A minibinder and its variants against a TNase-like protein

The starting design was a helical minibinder of 66 residues that sat against a TNase-like domain-containing protein from Prolixibacteraceae, covering a target helix, nearby loops and a short stretch of strand.

Target sequence: MYTYKATVDRVVDGDTIDLVIDLGFKITTFQRIRLRGINTPETYNVKKDSEEYKNGMKAKAFVIERITNNNNQVIVETDKEVGKFGRYIGTIRLADNEQTLNDELVEKGFAEYVEY

Starting binder sequence: SRRRRLFRRFMRRLDRLMARELPPPVAAREVFAIVFEMRERGKSGEETNRVLNHFQDYARRRRAAA

Backbone model:
Amino acid sequence: MYTYKATVDRVVDGDTIDLVIDLGFKITTFQRIRLRGINTPETYNVKKDSEEYKNGMKAKAFVIERITNNNNQVIVETDKEVGKFGRYIGTIRLADNEQTLNDELVEKGFAEYVEY
Amino acid sequence: SRRRRLFRRFMRRLDRLMARELPPPVAAREVFAIVFEMRERGKSGEETNRVLNHFQDYARRRRAAA
């Protein structure tokens, strides 16, 4: 497990977030992160006037609000060292909460836990 | 059409909100409220996503200018 400070560049959807990751020494890198172990309502290849898509947008709005409340600053934990190829899956925490954002989304009814 | 005019009213409301240069947490709460109102008024998820992306673009520009 690898842990980094990061600034949120943008929220792509409720379970996918673009981060500018702090590597130290005034070096940063951009990485798109998928939230580990959860799904928000599907927004890919779903009719945009559907309840599923609308619920996905509510999840996205919630994530934007939570991150903005923390000045876009997060701690991300990933299975991969930054700089490796492939998909990055991670857990995000905000400074004001011992609970992960991943778990908060489920608790608040915006996401569901998934098993592999 | 009526749908386009209602959506434009939400976008103008968002623009007025952003022009006030409120503290980011305050602005984010107001955007969240706009999104939930749009849902109640039957606006599509696409229209909602445009509001959210517009706010995020504004917020990014604010961070870059700081």

The binder's second helix ran along the target helix, with binder Pro25 on target Asn69 and binder Arg39 beside target Lys54. Its third helix began at target Lys48, passed over target Met57, Lys60, Ala61 and Ile64, and reached the target strand from Val8 to Val11. All structures and outcomes here were computed, and none was confirmed by experiment. Each mutant was made from the best binder so far, the incumbent, and compared with it.

The first mutant combined p.Arg39Tyr and p.Leu52Trp. Binder Arg39 had formed a salt bridge with target Glu51 and a hydrogen bond with target Asn55, while binder Leu52 lay against target Lys60, Ala61 and Ile64. Applied to the incumbent, the pair was predicted to disfavor binding strongly. No reliable binding arrangement emerged. The aromatic rings may have been too bulky, but neither could be blamed individually.

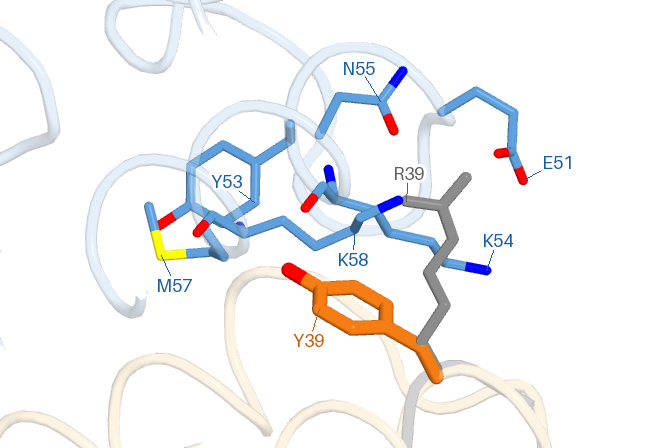
The p.Arg39Tyr site is overlaid on the incumbent's pose, with the old side chain gray, the new one orange, and target residues including Glu51, Lys54, Asn55 and Lys58 blue. Only one of the repeated predictions is pictured each time, with dashes for its possible hydrogen bonds; the discussion ignores those that don't recur across predictions.

Next came p.Arg60Pro with p.Arg63Ala. Binder Arg60 had paired with target Asp9, and binder Arg63 had hydrogen-bonded to the backbone of target Val8 and Asp9. This mutant showed greatly reduced predicted binding and could not be placed with confidence. Proline may have distorted the helix, and alanine could not replace arginine's hydrogen bonds.

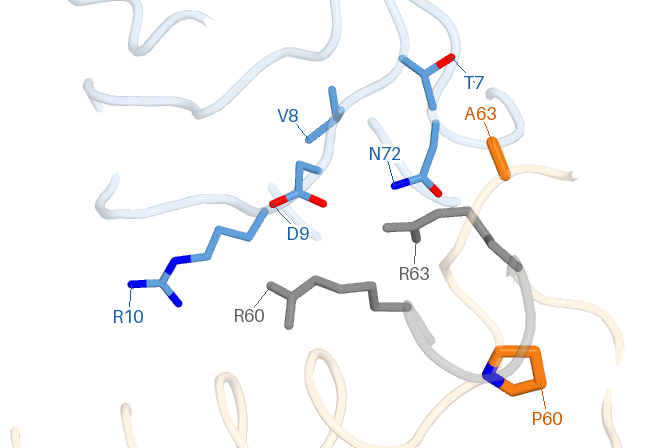
Mutations p.Arg60Pro and p.Arg63Ala are overlaid near target Val8, Asp9, Arg10 and Asn72.

Mutation p.Leu52Val shortened the binder side chain resting on target Lys60, Ala61 and Ile64. Against the incumbent, it lost heavily on predicted affinity, and its position on the target became uncertain. Valine branches near the backbone and probably could not fill the space that leucine occupied.

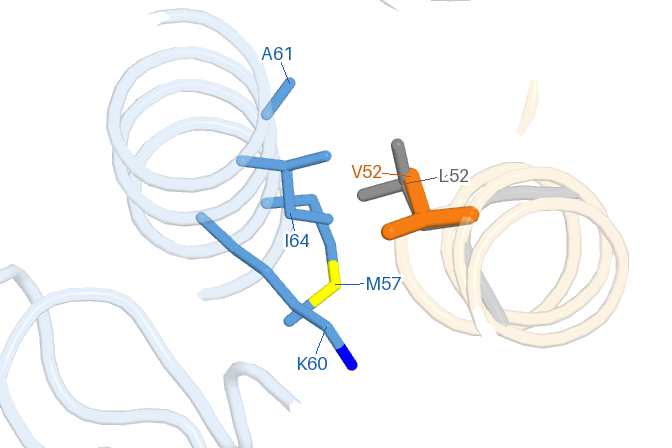
Mutation p.Leu52Val is overlaid near target Met57, Lys60, Ala61 and Ile64.

Mutation p.Ala59Leu enlarged a third-helix residue that had no consistent target contact. Versus the incumbent, this mutant was predicted to be the stronger binder. The leucine only grazed target Thr68, so a little added nonpolar contact was a possible but incomplete explanation. The mutation was carried forward.

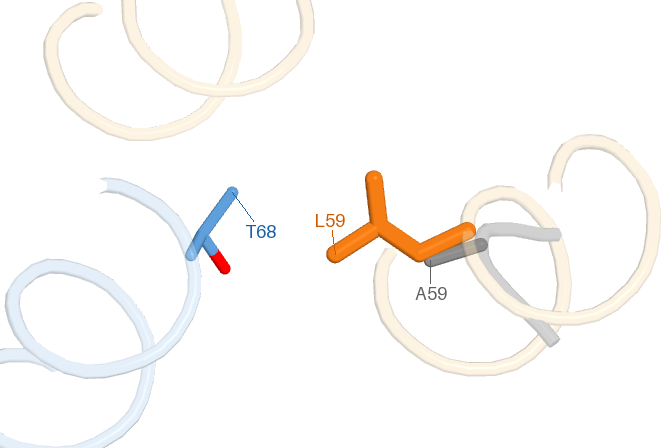
Mutation p.Ala59Leu is shown beside target Thr68.

Mutations p.Arg39Val and p.Gln56Asn were tried together. Binder Arg39 had reached target Glu51 and Asn55, while binder Gln56 lay against target Arg10, Val11 and Ile64 and hydrogen-bonded to that valine's backbone. Relative to the incumbent, modelled binding deteriorated sharply. The new valine touched target Lys54 and Lys58, and binder Phe36 also met that Lys58. The asparagine kept the hydrogen bond but lost glutamine's packing, a plausible cost that could not be separated from the other mutation.

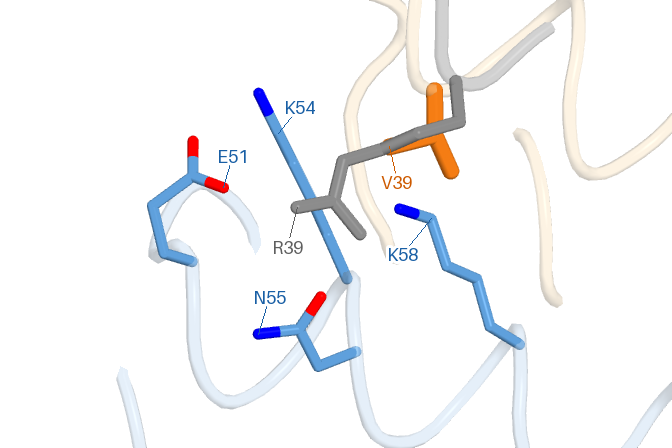
Mutation p.Arg39Val is shown with target Glu51, Lys54, Asn55 and Lys58.

Mutation p.Val35Asp altered a second-helix residue that lightly touched target Ala61. Its computed effect on binding was severely detrimental, leaving no dependable model of the complex. Burying a charge beside a nonpolar alanine was probably costly.

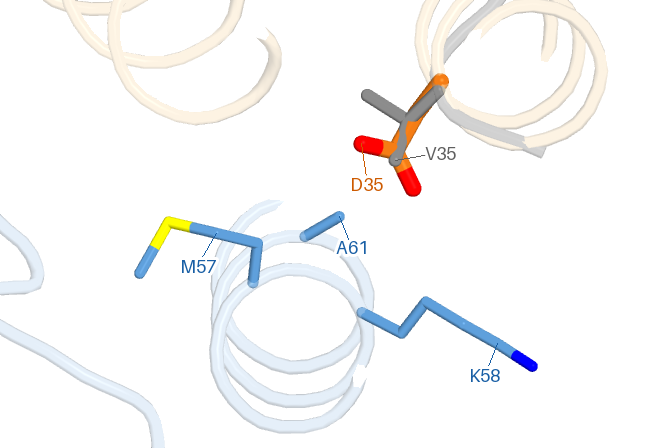
Mutation p.Val35Asp is overlaid near target Met57, Lys58 and Ala61.

Mutation p.Arg60Ser replaced the binder arginine that paired with target Asp9 and lay near target Arg10. Applied to the incumbent, it was roughly binding-neutral in the prediction and was not kept. Serine made no lasting target contact. Losing an attraction may have been offset by relieving a repulsion.

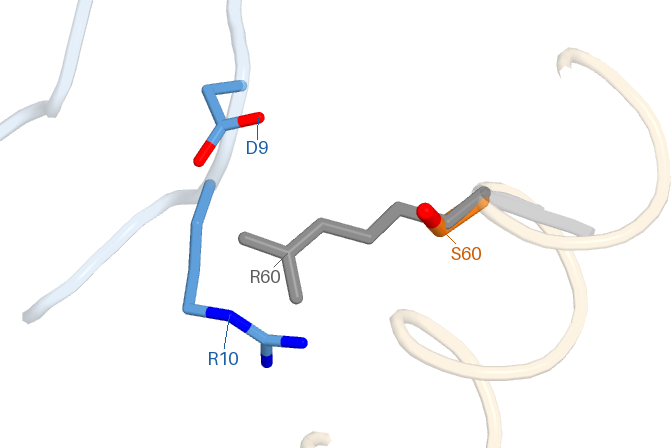
Mutation p.Arg60Ser is shown with target Asp9 and Arg10.

The next mutant carried p.Glu46Asp and p.Phe55Pro. Binder Glu46 had leaned on target Lys48, and binder Phe55 on target Ile64. The mutant showed far weaker predicted binding and had no trustworthy placement. Proline lacks the backbone hydrogen that a helix needs, making it the likelier culprit, although neither mutation was isolated.

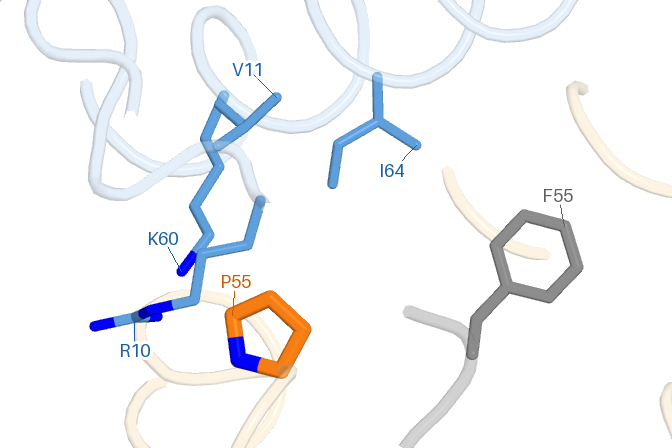
Mutation p.Phe55Pro is overlaid near target Arg10, Val11, Lys60 and Ile64.

Mutation p.Gln56His put a ring in place of the binder amide bonded to the backbone of target Val11. Against the incumbent, it lost by a wide margin on computed affinity. The complex was too uncertain to interpret, but histidine may have been unable to reproduce glutamine's reach and bonding geometry.

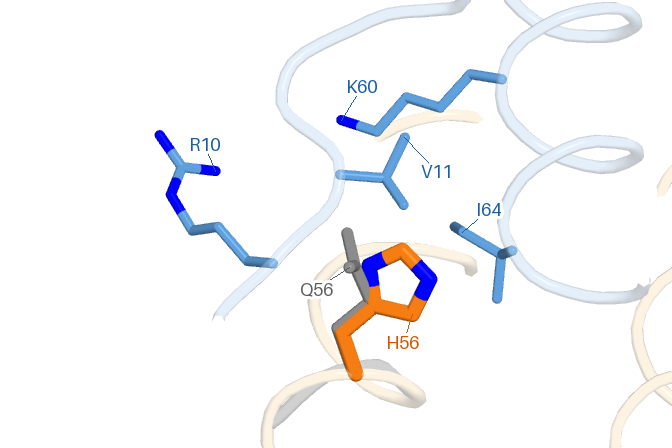
Mutation p.Gln56His is overlaid near target Arg10, Val11, Lys60 and Ile64.

Mutation p.Phe55Arg exchanged the binder ring on target Ile64 for a charged chain. Versus the incumbent, this mutant was expected to be much the weaker binder. It found no convincing position, perhaps because arginine made a poor cover for the hydrophobic isoleucine.

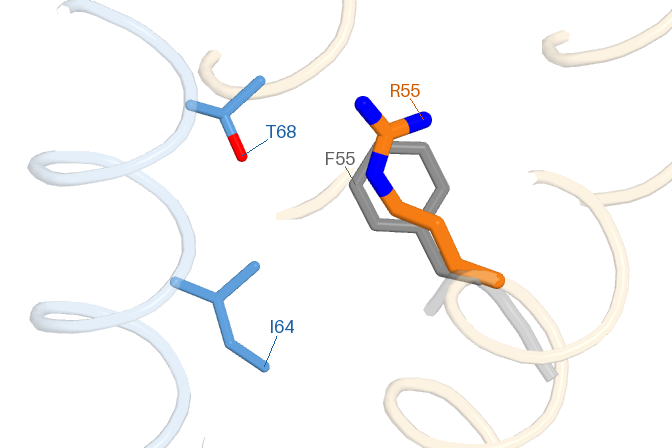
Mutation p.Phe55Arg is overlaid near target Ile64 and Thr68.

Mutation p.Val35Ile added a carbon to the binder valine that brushed target Ala61. Relative to the incumbent, predicted binding deteriorated greatly, and no reliable arrangement was found. Together with the aspartate result, this suggested a tight space where size mattered as well as polarity.

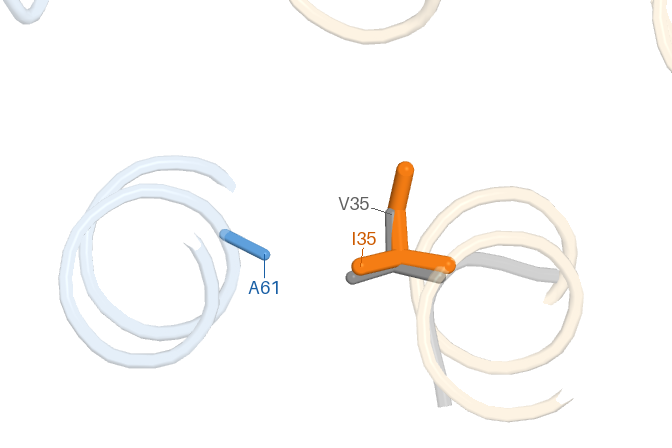
Mutation p.Val35Ile is shown beside target Ala61.

Mutation p.Thr48Met lengthened a third-helix residue that rested on target Met57. Its modelled effect on binding was strongly favorable. The methionine kept that contact and reached target Lys54, while binder Leu52 gained contact with target Met57 and binder Phe36 with target Lys58. A flexible nonpolar chain, better suited to a helix than threonine, probably let both helices settle more snugly. This mutant became the incumbent.

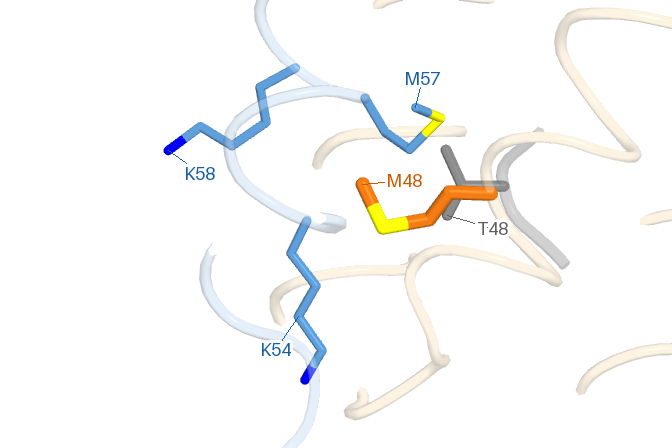
Mutation p.Thr48Met is shown with target Lys54, Met57 and Lys58.

Mutation p.Leu52Arg changed the binder leucine now surrounded by target Met57, Lys60, Ala61 and Ile64. Applied to the incumbent, it was predicted to disfavor binding severely, with no credible placement. A positive charge probably suited neither the nonpolar patch nor the adjacent lysine.

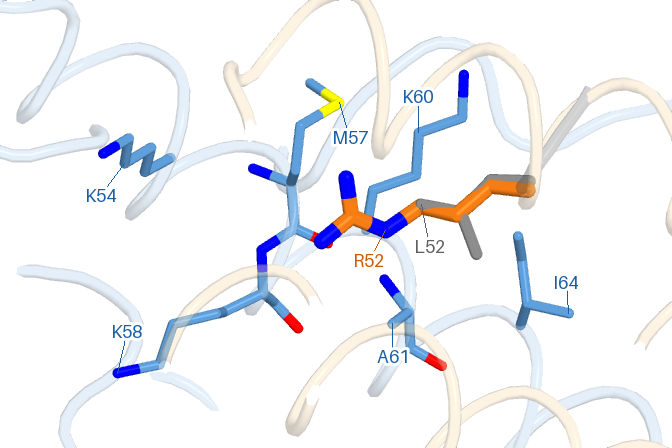
Mutation p.Leu52Arg is overlaid near target Met57, Lys60, Ala61 and Ile64.

Mutation p.Glu21Gly removed a binder loop side chain that had no regular target contact. The mutant showed essentially unchanged predicted binding and was not retained. Glycine made no lasting contact either, as expected of a position outside the interface.

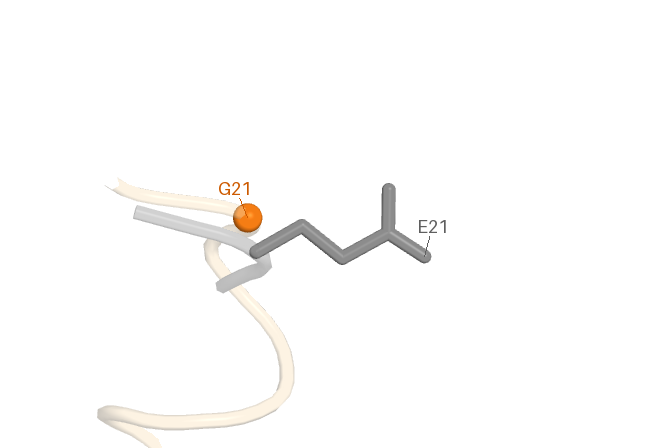
Mutation p.Glu21Gly is shown with no target residue close enough to draw.

Mutations p.Phe36His and p.Lys43Trp came together. Binder Phe36 had rested on target Lys58 and Phe110, and binder Lys43, in a loop, had grazed target Lys54. Against the incumbent, the mutant lost on predicted affinity. Histidine hydrogen-bonded to target Lys58 but left target Phe110, while tryptophan still only grazed target Lys54. Binder Met48 also replaced binder Arg39 in packing against target Lys58. Lost aromatic contact was a plausible cause, though tryptophan may have contributed.

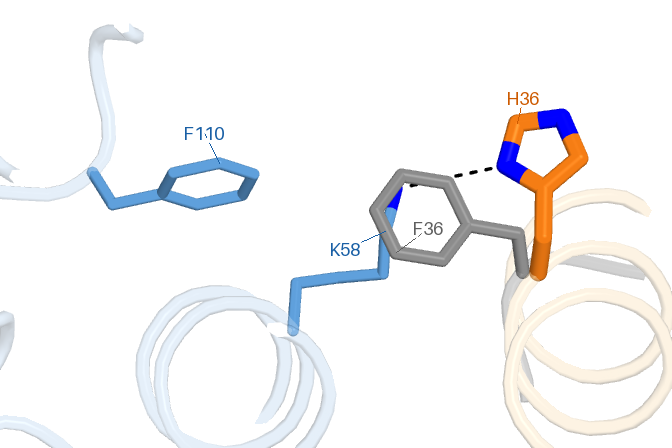
Mutation p.Phe36His is shown with target Lys58 and Phe110.

Another mutant paired p.Pro25Glu with p.Phe32Ala. Binder Pro25 had touched target Asn69, and binder Phe32 had covered target Ala61, Phe62 and Glu65. Versus the incumbent, it was predicted to be about as good a binder and was not adopted. Glutamate kept the contact with target Asn69, whereas alanine only skimmed target Ala61 and Glu65. The contacts did not explain this tolerance, and the mutations may have offset each other.

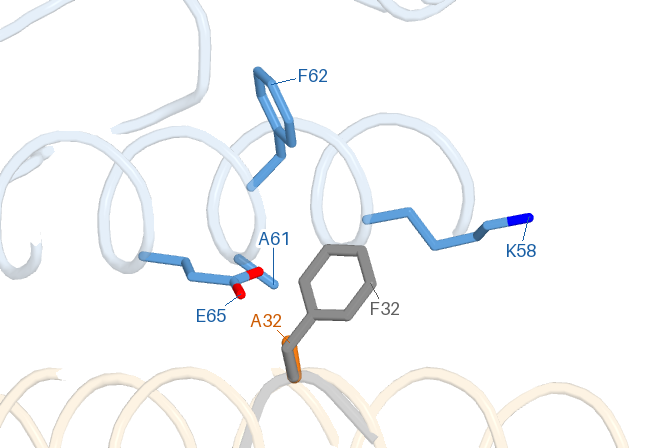
Mutation p.Phe32Ala is shown with target Lys58, Ala61, Phe62 and Glu65.

Mutations p.Arg29Asp and p.Gly45Ser followed. Binder Arg29 had lightly touched target Glu65, and binder Gly45 had brushed target Tyr53, Lys54 and Met57. Relative to the incumbent, computed binding deteriorated steeply. Aspartate sat against the like-charged target Glu65, serine pressed on target Tyr53, and binder Leu52 lost target Met57. Repulsion, crowding or both could have been responsible.

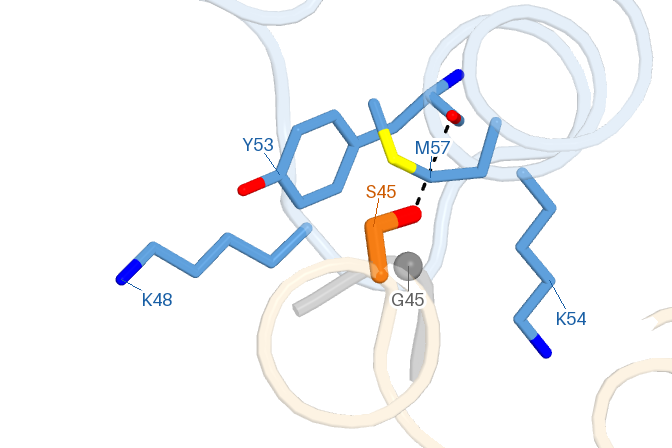
Mutation p.Gly45Ser is shown with target Lys48, Tyr53, Lys54 and Met57.

Mutation p.Gln56Glu put an acid in place of the binder amide that touched target Val11 and Ile64 and bonded to that valine's backbone. Its predicted effect on binding was highly detrimental. Glutamate kept those contacts and touched target Arg10, while binder Arg63 lost its hydrogen bond to the backbone of target Asp9. These small shifts hardly explained the result, but partly burying a charge may have been costly.

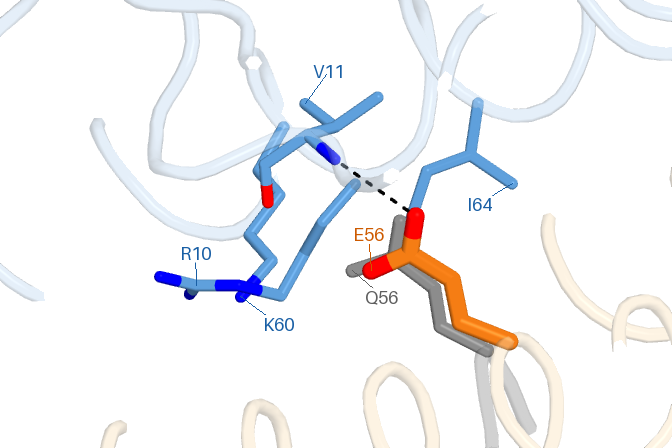
Mutation p.Gln56Glu is shown with target Arg10, Val11, Lys60 and Ile64.

Mutation p.Arg39Ser was combined with p.Lys43Leu. Binder Arg39 had bonded to target Glu51 and Asn55 while lying against target Lys54 and Lys58, and binder Lys43 had grazed target Lys54. Applied to the incumbent, the pair was predicted to favor binding, and both were kept. Binder Ser39 made a backbone hydrogen bond with target Lys54 and also hydrogen-bonded to target Lys58. The leucine only brushed target Lys54, and binder Arg63 lost its bond to the target Asp9 backbone. Removing positive charge near the target lysines may have helped, but neither mutation was isolated, and earlier double mutants lacking binder Arg39 had fared badly.

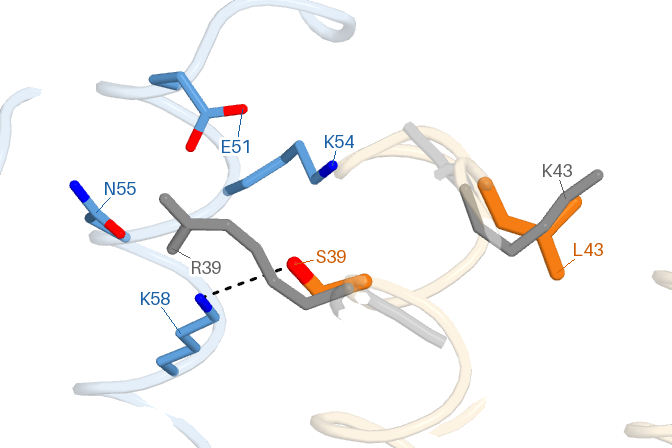
Mutations p.Arg39Ser and p.Lys43Leu are shown with target Glu51, Lys54, Asn55 and Lys58.

The best design overall carried p.Arg39Ser, p.Lys43Leu, p.Thr48Met and p.Ala59Leu. It was predicted to bind far better than the start, with a confidently modelled interface.

Final binder sequence: SRRRRLFRRFMRRLDRLMARELPPPVAAREVFAIVFEMSERGLSGEEMNRVLNHFQDYLRRRRAAA

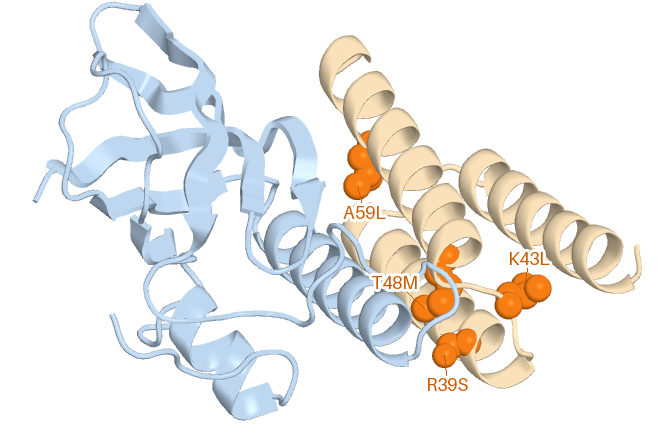
The final complex is shown with the target pale blue, the binder pale orange and the side chains that differ from the start as orange spheres.

The predictions favored closely fitted nonpolar side chains along the target helix. Binder Met48, over target Lys54 and Met57, gave the largest gain. Binder Leu52 on target Met57, Lys60, Ala61 and Ile64, binder Val35 on target Ala61, and binder Phe55 on target Ile64 tolerated none of the replacements tried, and leucine bettered alanine at binder position 59. At the target strand, the preference was for neutral binder Gln56, which both packed and hydrogen-bonded to the backbone of target Val11.

On the weaker evidence of paired mutations, the predictions favored a binder with aromatic Phe36, tiny Gly45, no acid at position 29, and uncharged Ser39 and Leu43 near the target lysines. Binder positions 21 and 60 each accepted a small residue, and positions 25 and 32 tolerated a joint change. The things to avoid were charge at binder positions 35, 52, 55 and 56, even modest size changes at 35 and 52, and probably proline within the third helix.